Our target is cellulose synthase subunit D from Azospirillaceae, or possibly one domain of it, and our binder is a 72-residue minibinder.

The target sequence: MFEKMLFNKRPTVPSLDEGSVRTLAHFVSHSCSPQWRTLLAVLTQDVALLLDLPEAQTRFYRTVGTRLADVTPLPPCTSLSEVQMAASVLWREIGWGWVEFTDAGNVLHITHGAYPVPMLPDQPAEMPSWLAHVLEGTYSRWLQQLGGDGLVARWRNLDAEAGTPFLFDVGRFEEV

The starting binder: MTYLQRLKNAGQNLLEIIQRDGIPSDETIDSLERLLDAKDELVSEDDDKVDVNQFVSFLRSLVKKMRKIKAQ

Predicted starting complex, target first:
């Protein structure tokens, strides 16, 4: 009787995911830089007008991300934990949020939260797919520079609401 | 105090409650939602409106998530 009650006393309590907590902590202590957010909003809207084909837009932003990784390389890393720490330092410095790498055995997941959502004051927040594609390029290039030949990151939660962490799968994909 | 600073204070308090209790009480969630609903009333010219809108958007999604978890 007593032992059965003790075993049932501590069920797993539902809790918020770590990503939501880290995102809350980010917004408590950071602000989006006013210097860049309006310019990025206008620039990304103009890219959408000038590059009609969605695949061309995606390739453009992946190239931007690849070049970002080339100009801001990570220091030498010997583990995914070190890659996560190094990338996190860079993201914190520029106010682009946080990152977590999760090794799921047969696939590597990258979660990136608290990214900026640059928007004009009169516009609703929209999922910044352009930034997700930039990060595809950046994470792919960093992993390749660190010895992951042929690894690419691909954004997977396209239907999420703006502000939801980006979810990327890492692998040697052929798109299906 | 600006509305943005009120949001940051509420966010810090919410972090402490989450660390302690896991998921906040219904009263805490409702109080947070009332603060979010008061945006147009409380925001001033001293507020960075883009930062306000981003944080409010995130906090509304967090309220939805917390309520979904509590309903399970």
């Amino acid at each position: 009787m007593f032992e059965k009650m003790l075993f049932n006393k501590r069920p797993t309590v539902p809790s918020l995911d770590e990503g939501s907590v880290r995102t809350l902590a980010h917004f408590v202590s950071h602000s989006c830089s006013p210097q860049w957010r309006t310019l990025l909003a206008v620039l990304t809207q103009d890219v959408a007008l000038l590059l009609d084909l969605p695949e061309a837009q995606t390739r453009f932003y992946r190239t931007v991300g690849t070049r970002l990784a080339d100009v801001t390389p990570l220091p030498p890393c010997t583990s995914l934990s070190e890659v996560q720490m190094a990338a996190s330092v860079l993201w914190r410095e520029i106010g682009w949020g946080w990152v977590e790498f999760t090794d799921a055995g047969n696939v590597l997941h990258i979660t990136h939260g608290a990214y900026p959502v640059p928007m004009l004051p009169d516009q609703p927040a929209e999922m910044p797919s352009w930034l997700a594609h930039v990060l595809e390029g950046t994470y792919s290039r960093w992993l390749q520079q660190l010895g992951g030949d042929g690894l690419v990151a691909r954004w997977r939660n396209l239907d999420a609401e703006a502000g939801t962490p980006f979810l990327f799968d890492v692998g040697r994909f052929e798109e299906v | 105090m600006t509305y943005l600073q009120r949001l940051k204070n509420a966010g810090q308090n919410l972090l402490e409650i989450i660390q302690r209790d896991g998921i906040p009480s219904d009263e805490t969630i409702d109080s947070l939602e009332r603060l979010l609903d008061a945006k147009d009333e409380l925001v001033s010219e001293d507020d960075d409106k883009v930062d306000v809108n981003q944080f409010v958007s995130f906090l509304r999604s967090l309220v939805k998530k917390m309520r979904k978890i509590k309903a399970q």

The site centres on a target helix carrying L24, F27 and V28. On one side lies a loop with L16 and D17, and on the other lie S31, C32 and R37. The binder meets this surface mainly with its first and third helices.

Every structure here is modelled, and each effect on binding is judged by computer, without measurement. We compare each candidate with the parent sequence, meaning the best design so far.

## Candidate 1

We begin with S to N at binder position 61, and predicted affinity is essentially unchanged. Neither small polar side chain makes a lasting contact from this spot on helix 3. We keep the starting sequence.

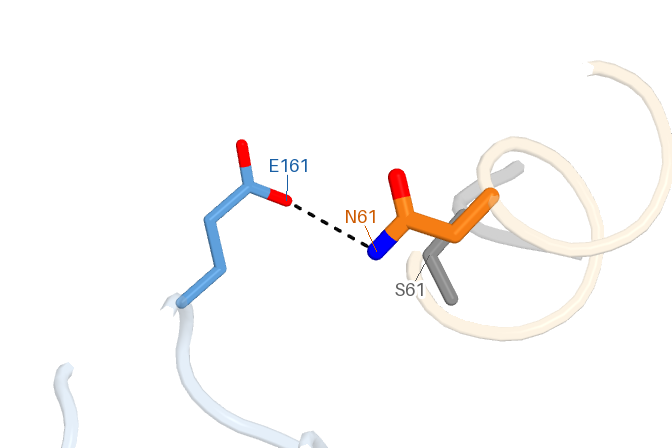
S to N at position 61 near target E161, with the old side chain gray, the new one orange and target residues blue. Dashes in these pictures mark polar contacts in a single prediction; only those that persist from model to model count as bonds in the text.

## Candidate 2

With F to W at position 55, predicted affinity falls. The phenylalanine, on helix 3, rests against target L24 and F27. The model cannot place the tryptophan version reliably, so crowding by the larger ring is only a guess. F55 stays.

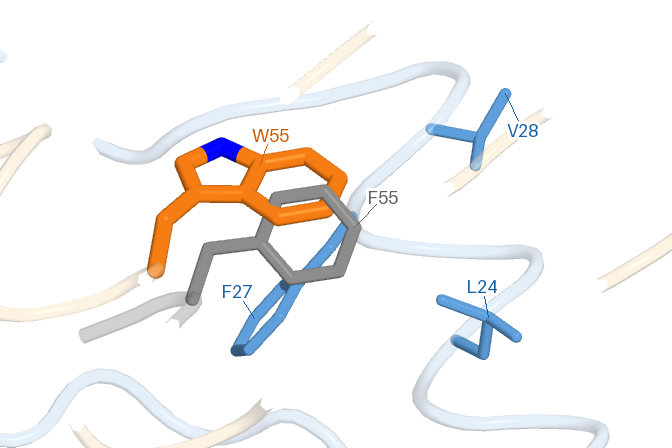
F to W at position 55, with target L24, F27 and V28.

## Candidate 3

D to Q at position 51 scores level with the parent sequence. The aspartate, also on helix 3, hydrogen-bonds to the backbone of target C32 and forms a salt bridge with R37. Glutamine gives up both and leans on S31, while binder V50 picks up target M119. The new packing may offset the loss, but we leave the change behind.

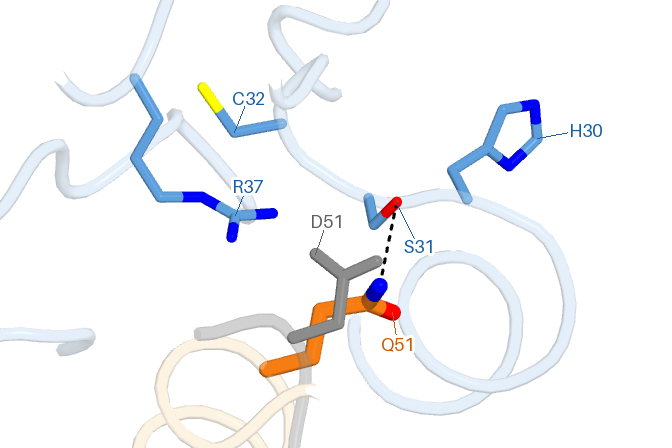
D to Q at position 51, with target H30, S31, C32 and R37.

## Candidate 4

D to G at position 51 also leaves predicted affinity about where it was. Glycine only grazes target R37, which suggests that aspartate's polar contacts bring little net benefit. The parent sequence stands.

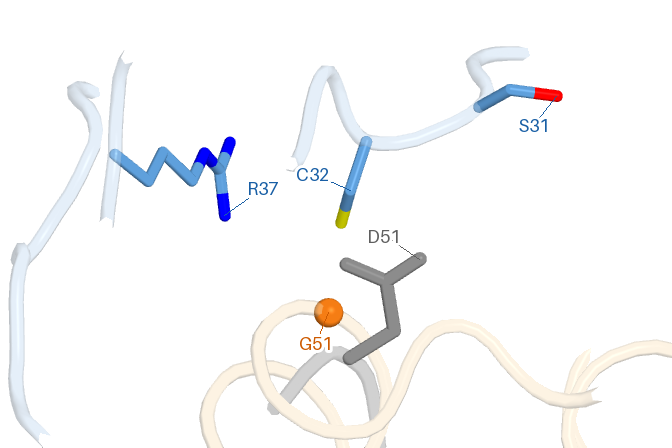
D to G at position 51, with target S31, C32 and R37.

## Candidate 5

K to H at position 8 is predicted to destabilize the complex. From helix 1, lysine lies along target V28 and hydrogen-bonds to S31. Histidine is shorter and usually neutral, so it may not manage both, though its modelled arrangement is too uncertain to tell. We discard it.

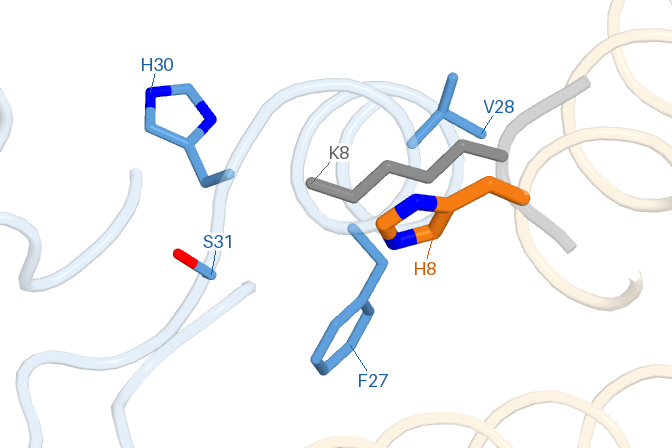
K to H at position 8, with target F27, V28, H30 and S31.

## Candidate 6

For M to F at position 66, predicted affinity holds steady. Both side chains touch target L16 from helix 3, so either hydrophobic group seems to serve. Elsewhere, binder V50 gains target M119 and binder I69 loses L16. We retain methionine.

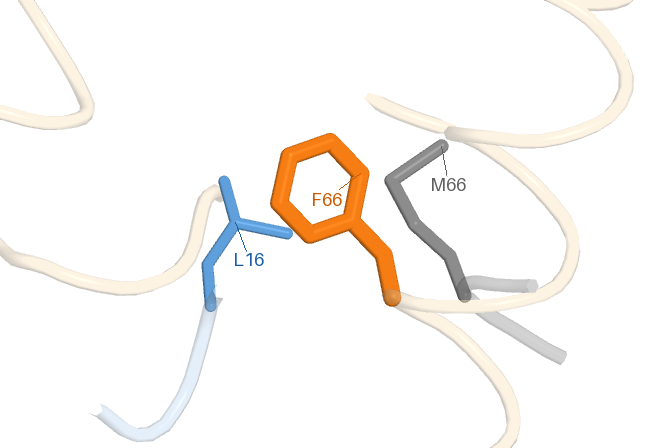
M to F at position 66, with target L16.

## Candidate 7

I to A at position 23, in a binder loop, scores about the same as the parent sequence. Isoleucine's contact with target S15 disappears, as does that of binder I18 with L16. Binder I69 reaches S15 instead and V50 meets target P121, perhaps compensating. I23 remains.

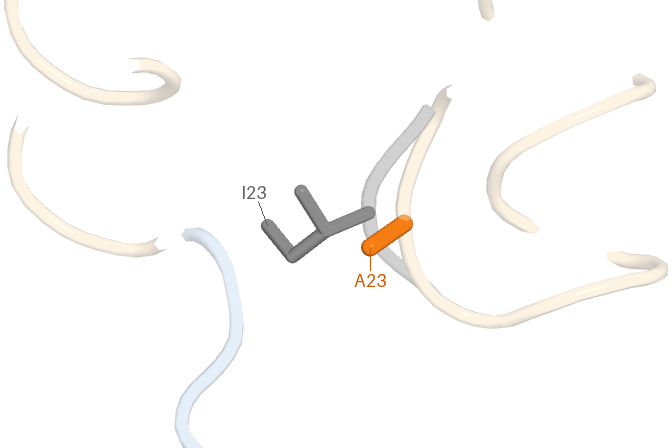
I to A at position 23, with the old binder overlaid on the new pose and no target residue near enough to draw.

## Candidate 8

With D to N at position 51, predicted affinity increases. Asparagine loses the salt bridge to target R37, but keeps the hydrogen bond to the C32 backbone and now nestles against S31 and C32. Binder V50 also gains target P121.

Why might this help? A neutral amide costs less to remove from water than a charged carboxylate, and asparagine makes the backbone bond that the longer glutamine missed. This becomes the parent sequence.

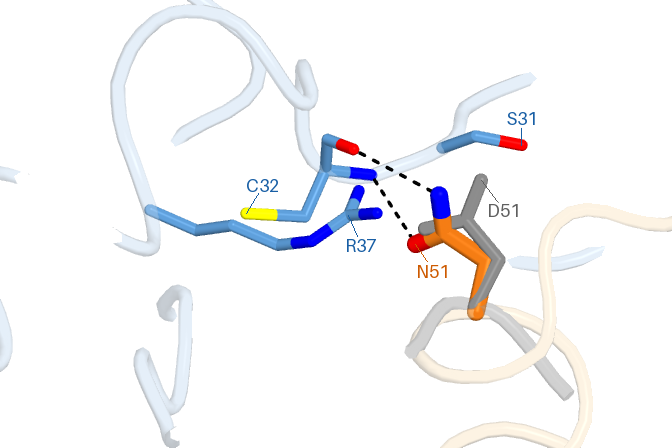
D to N at position 51, with target S31, C32 and R37.

## Candidate 9

Next door, V to E at position 50 scores below the parent sequence. Valine touches target R37, M119 and P121. Glutamate forms a salt bridge with R37 but abandons the other two, and binder N51 no longer packs against C32. Nonpolar contact seems worth more here than a charge pair, and we keep valine.

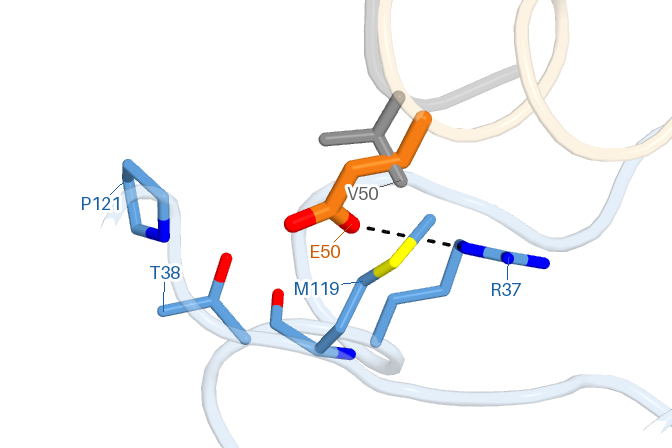
V to E at position 50, with target R37, T38, M119 and P121.

## Candidate 10

When we make F to R at position 58, predicted affinity rises. The helix 3 phenylalanine sits on target T23, L24 and F27. Arginine keeps F27, extends to G163 and hydrogen-bonds to the backbone of Y115, while binder F55 adds target V28. Arginine's long stem probably preserves some packing as its tip finds a polar partner. We carry R58 forward alongside N51.

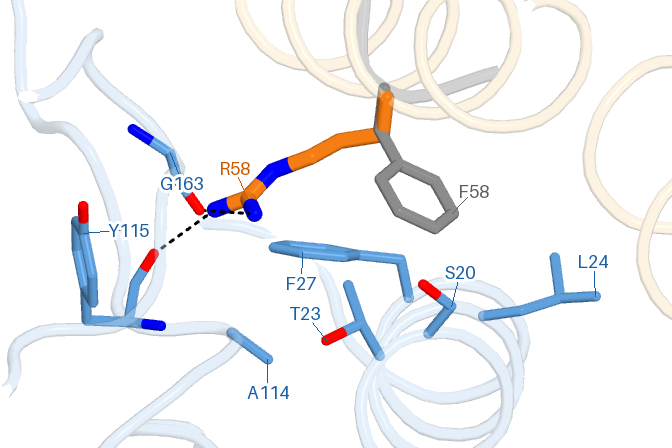
F to R at position 58, with target residues including T23, L24, F27, Y115 and G163.

## Candidate 11

M to G at position 66 makes predicted affinity decrease. Methionine covers target L16, which glycine scarcely reaches, and new contacts from binder L15 and L62 do not make up the difference. Since phenylalanine was tolerated, the position appears to need hydrophobic bulk, although glycine may also loosen the helix. M66 stays.

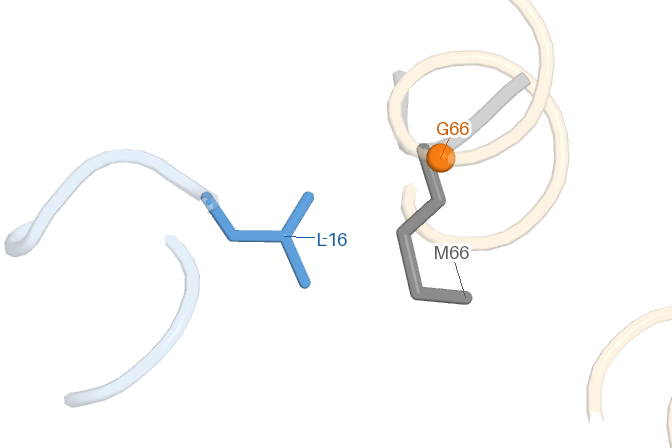
M to G at position 66, with target L16.

## Candidate 12

Here two changes come together, K to R at position 8 and S to M at position 61, and the pair is predicted to stabilize the complex. In this parent, lysine only hydrogen-bonds to target S31. Arginine keeps that bond, lies against V28 and adds bonds to the backbones of V28 and H30, as suits a tip with several donors. Methionine reaches target E161 and G163, where serine had no stable partner.

Other contacts shift too, with binder V50 losing target M119, for example. We cannot divide the credit between the changes, and both join the parent sequence.

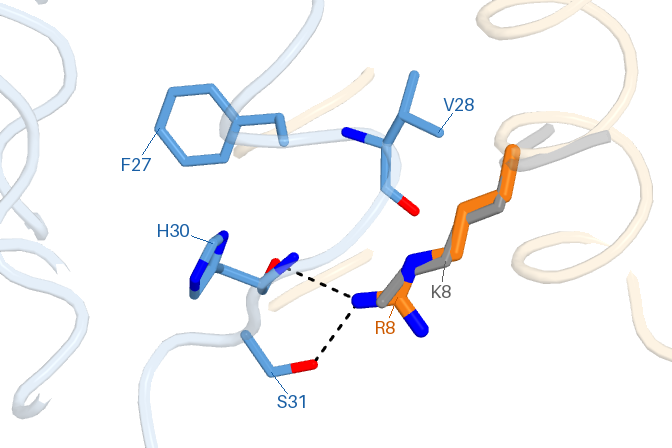
K to R at position 8, with target F27, V28, H30 and S31.

## Candidate 13

Predicted affinity falls with M to V at position 61. Valine loses methionine's contacts with target E161 and G163. Binder R58 also loses its bond to Y115, and binder Q54 its packing on F27. Together with the serine and asparagine results, this suggests that length matters here. We keep M61.

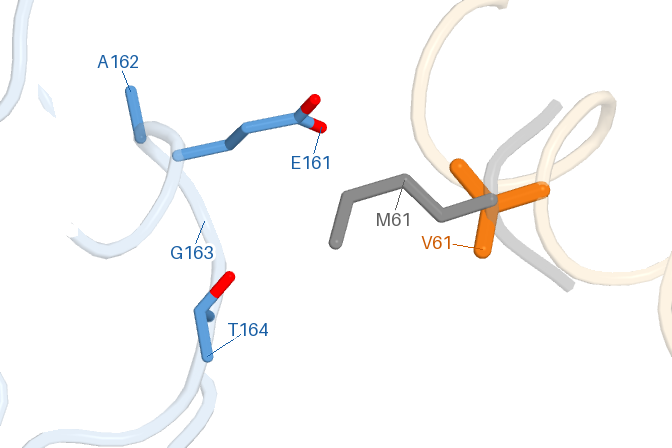
M to V at position 61, with target E161, A162, G163 and T164.

## Candidate 14

N to E at position 51 scores far below the parent sequence. Glutamate keeps the bond to the target's C32 backbone and restores the R37 salt bridge, but loses asparagine's packing on C32. Binder R8 also lets go of target V28 and S31. The longer, charged side chain may disturb the area that positions 8 and 51 share. N51 is retained.

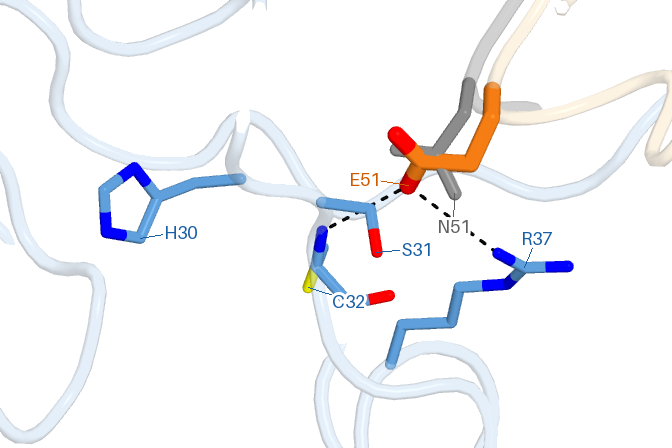
N to E at position 51, with target H30, S31, C32 and R37.

## Candidate 15

We combine L to F at position 15 with V to D at position 50, and predicted affinity decreases sharply. On helix 1, phenylalanine keeps leucine's contacts with target L24 and A25 and adds V21. Aspartate forms a salt bridge with R37 but gives up valine's contact with P121. That echoes glutamate at position 50, though either change could be responsible. Neither is kept.

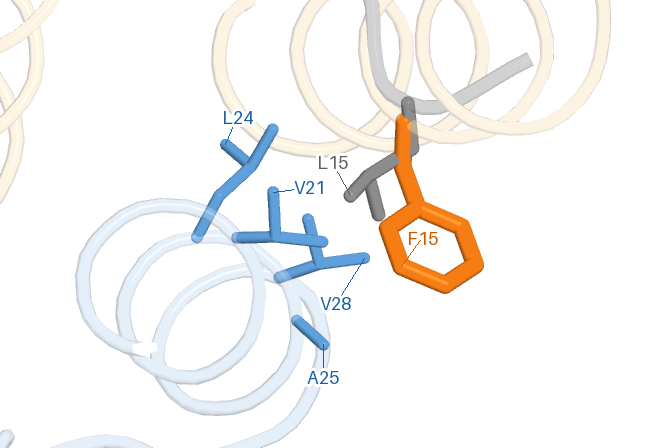
L to F at position 15, with target V21, L24, A25 and V28.

## Candidate 16

G to S at position 11, together with Q to F at position 54, is predicted to destabilize the complex greatly. Serine on helix 1, like glycine, only brushes target L24 and V28. On helix 3, phenylalanine touches F27 and V117 but cannot make glutamine's hydrogen bond to the V117 backbone. Binder R8 and I23 also lose some packing. The missing bond may matter, but we cannot separate the two changes, and we drop both.

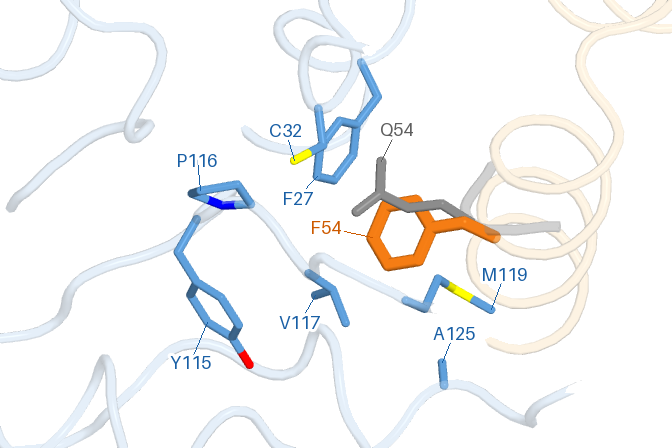
Q to F at position 54, with target residues including F27, Y115, P116 and V117.

## What this target wants

The best design is candidate 12, which scores far above the start and has a confidently modelled interface. It carries K to R at position 8, D to N at position 51, F to R at position 58 and S to M at position 61.

Its sequence: MTYLQRLRNAGQNLLEIIQRDGIPSDETIDSLERLLDAKDELVSEDDDKVNVNQFVSRLRMLVKKMRKIKAQ

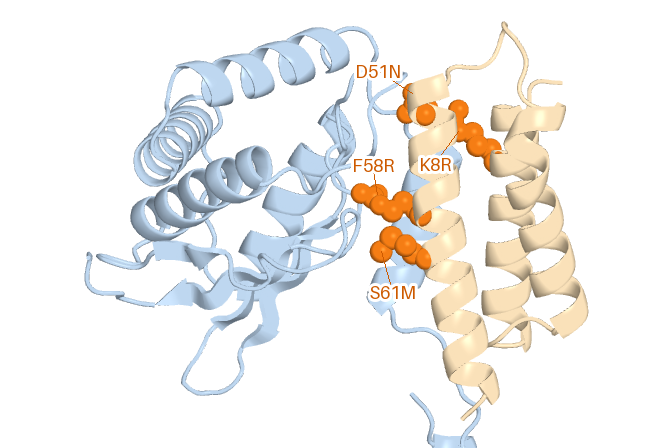
The final complex, with the target pale blue, the binder pale orange and the side chains that differ from the start as orange spheres.

The predictions favor a hydrophobic centre, with binder L14, L15, F55 and L62 around target L24, and a substantial nonpolar side chain at position 66 against target L16. They also favor valine at position 50 and the reach of methionine at 61.

Around that centre, they favor side chains that hydrogen-bond to the target's backbone: arginine at 58, asparagine at 51, and probably arginine at 8 and glutamine at 54, neither tested alone. Binder D48 and K65 keep their salt bridges to target R37 and D17, though their value is untested.

The predictions argue against tryptophan at 55, histidine at 8, glycine at 66 and valine at 61. They also discourage acidic residues at 50 and 51, where a salt bridge to target R37 forms readily but comes at the expense of close packing.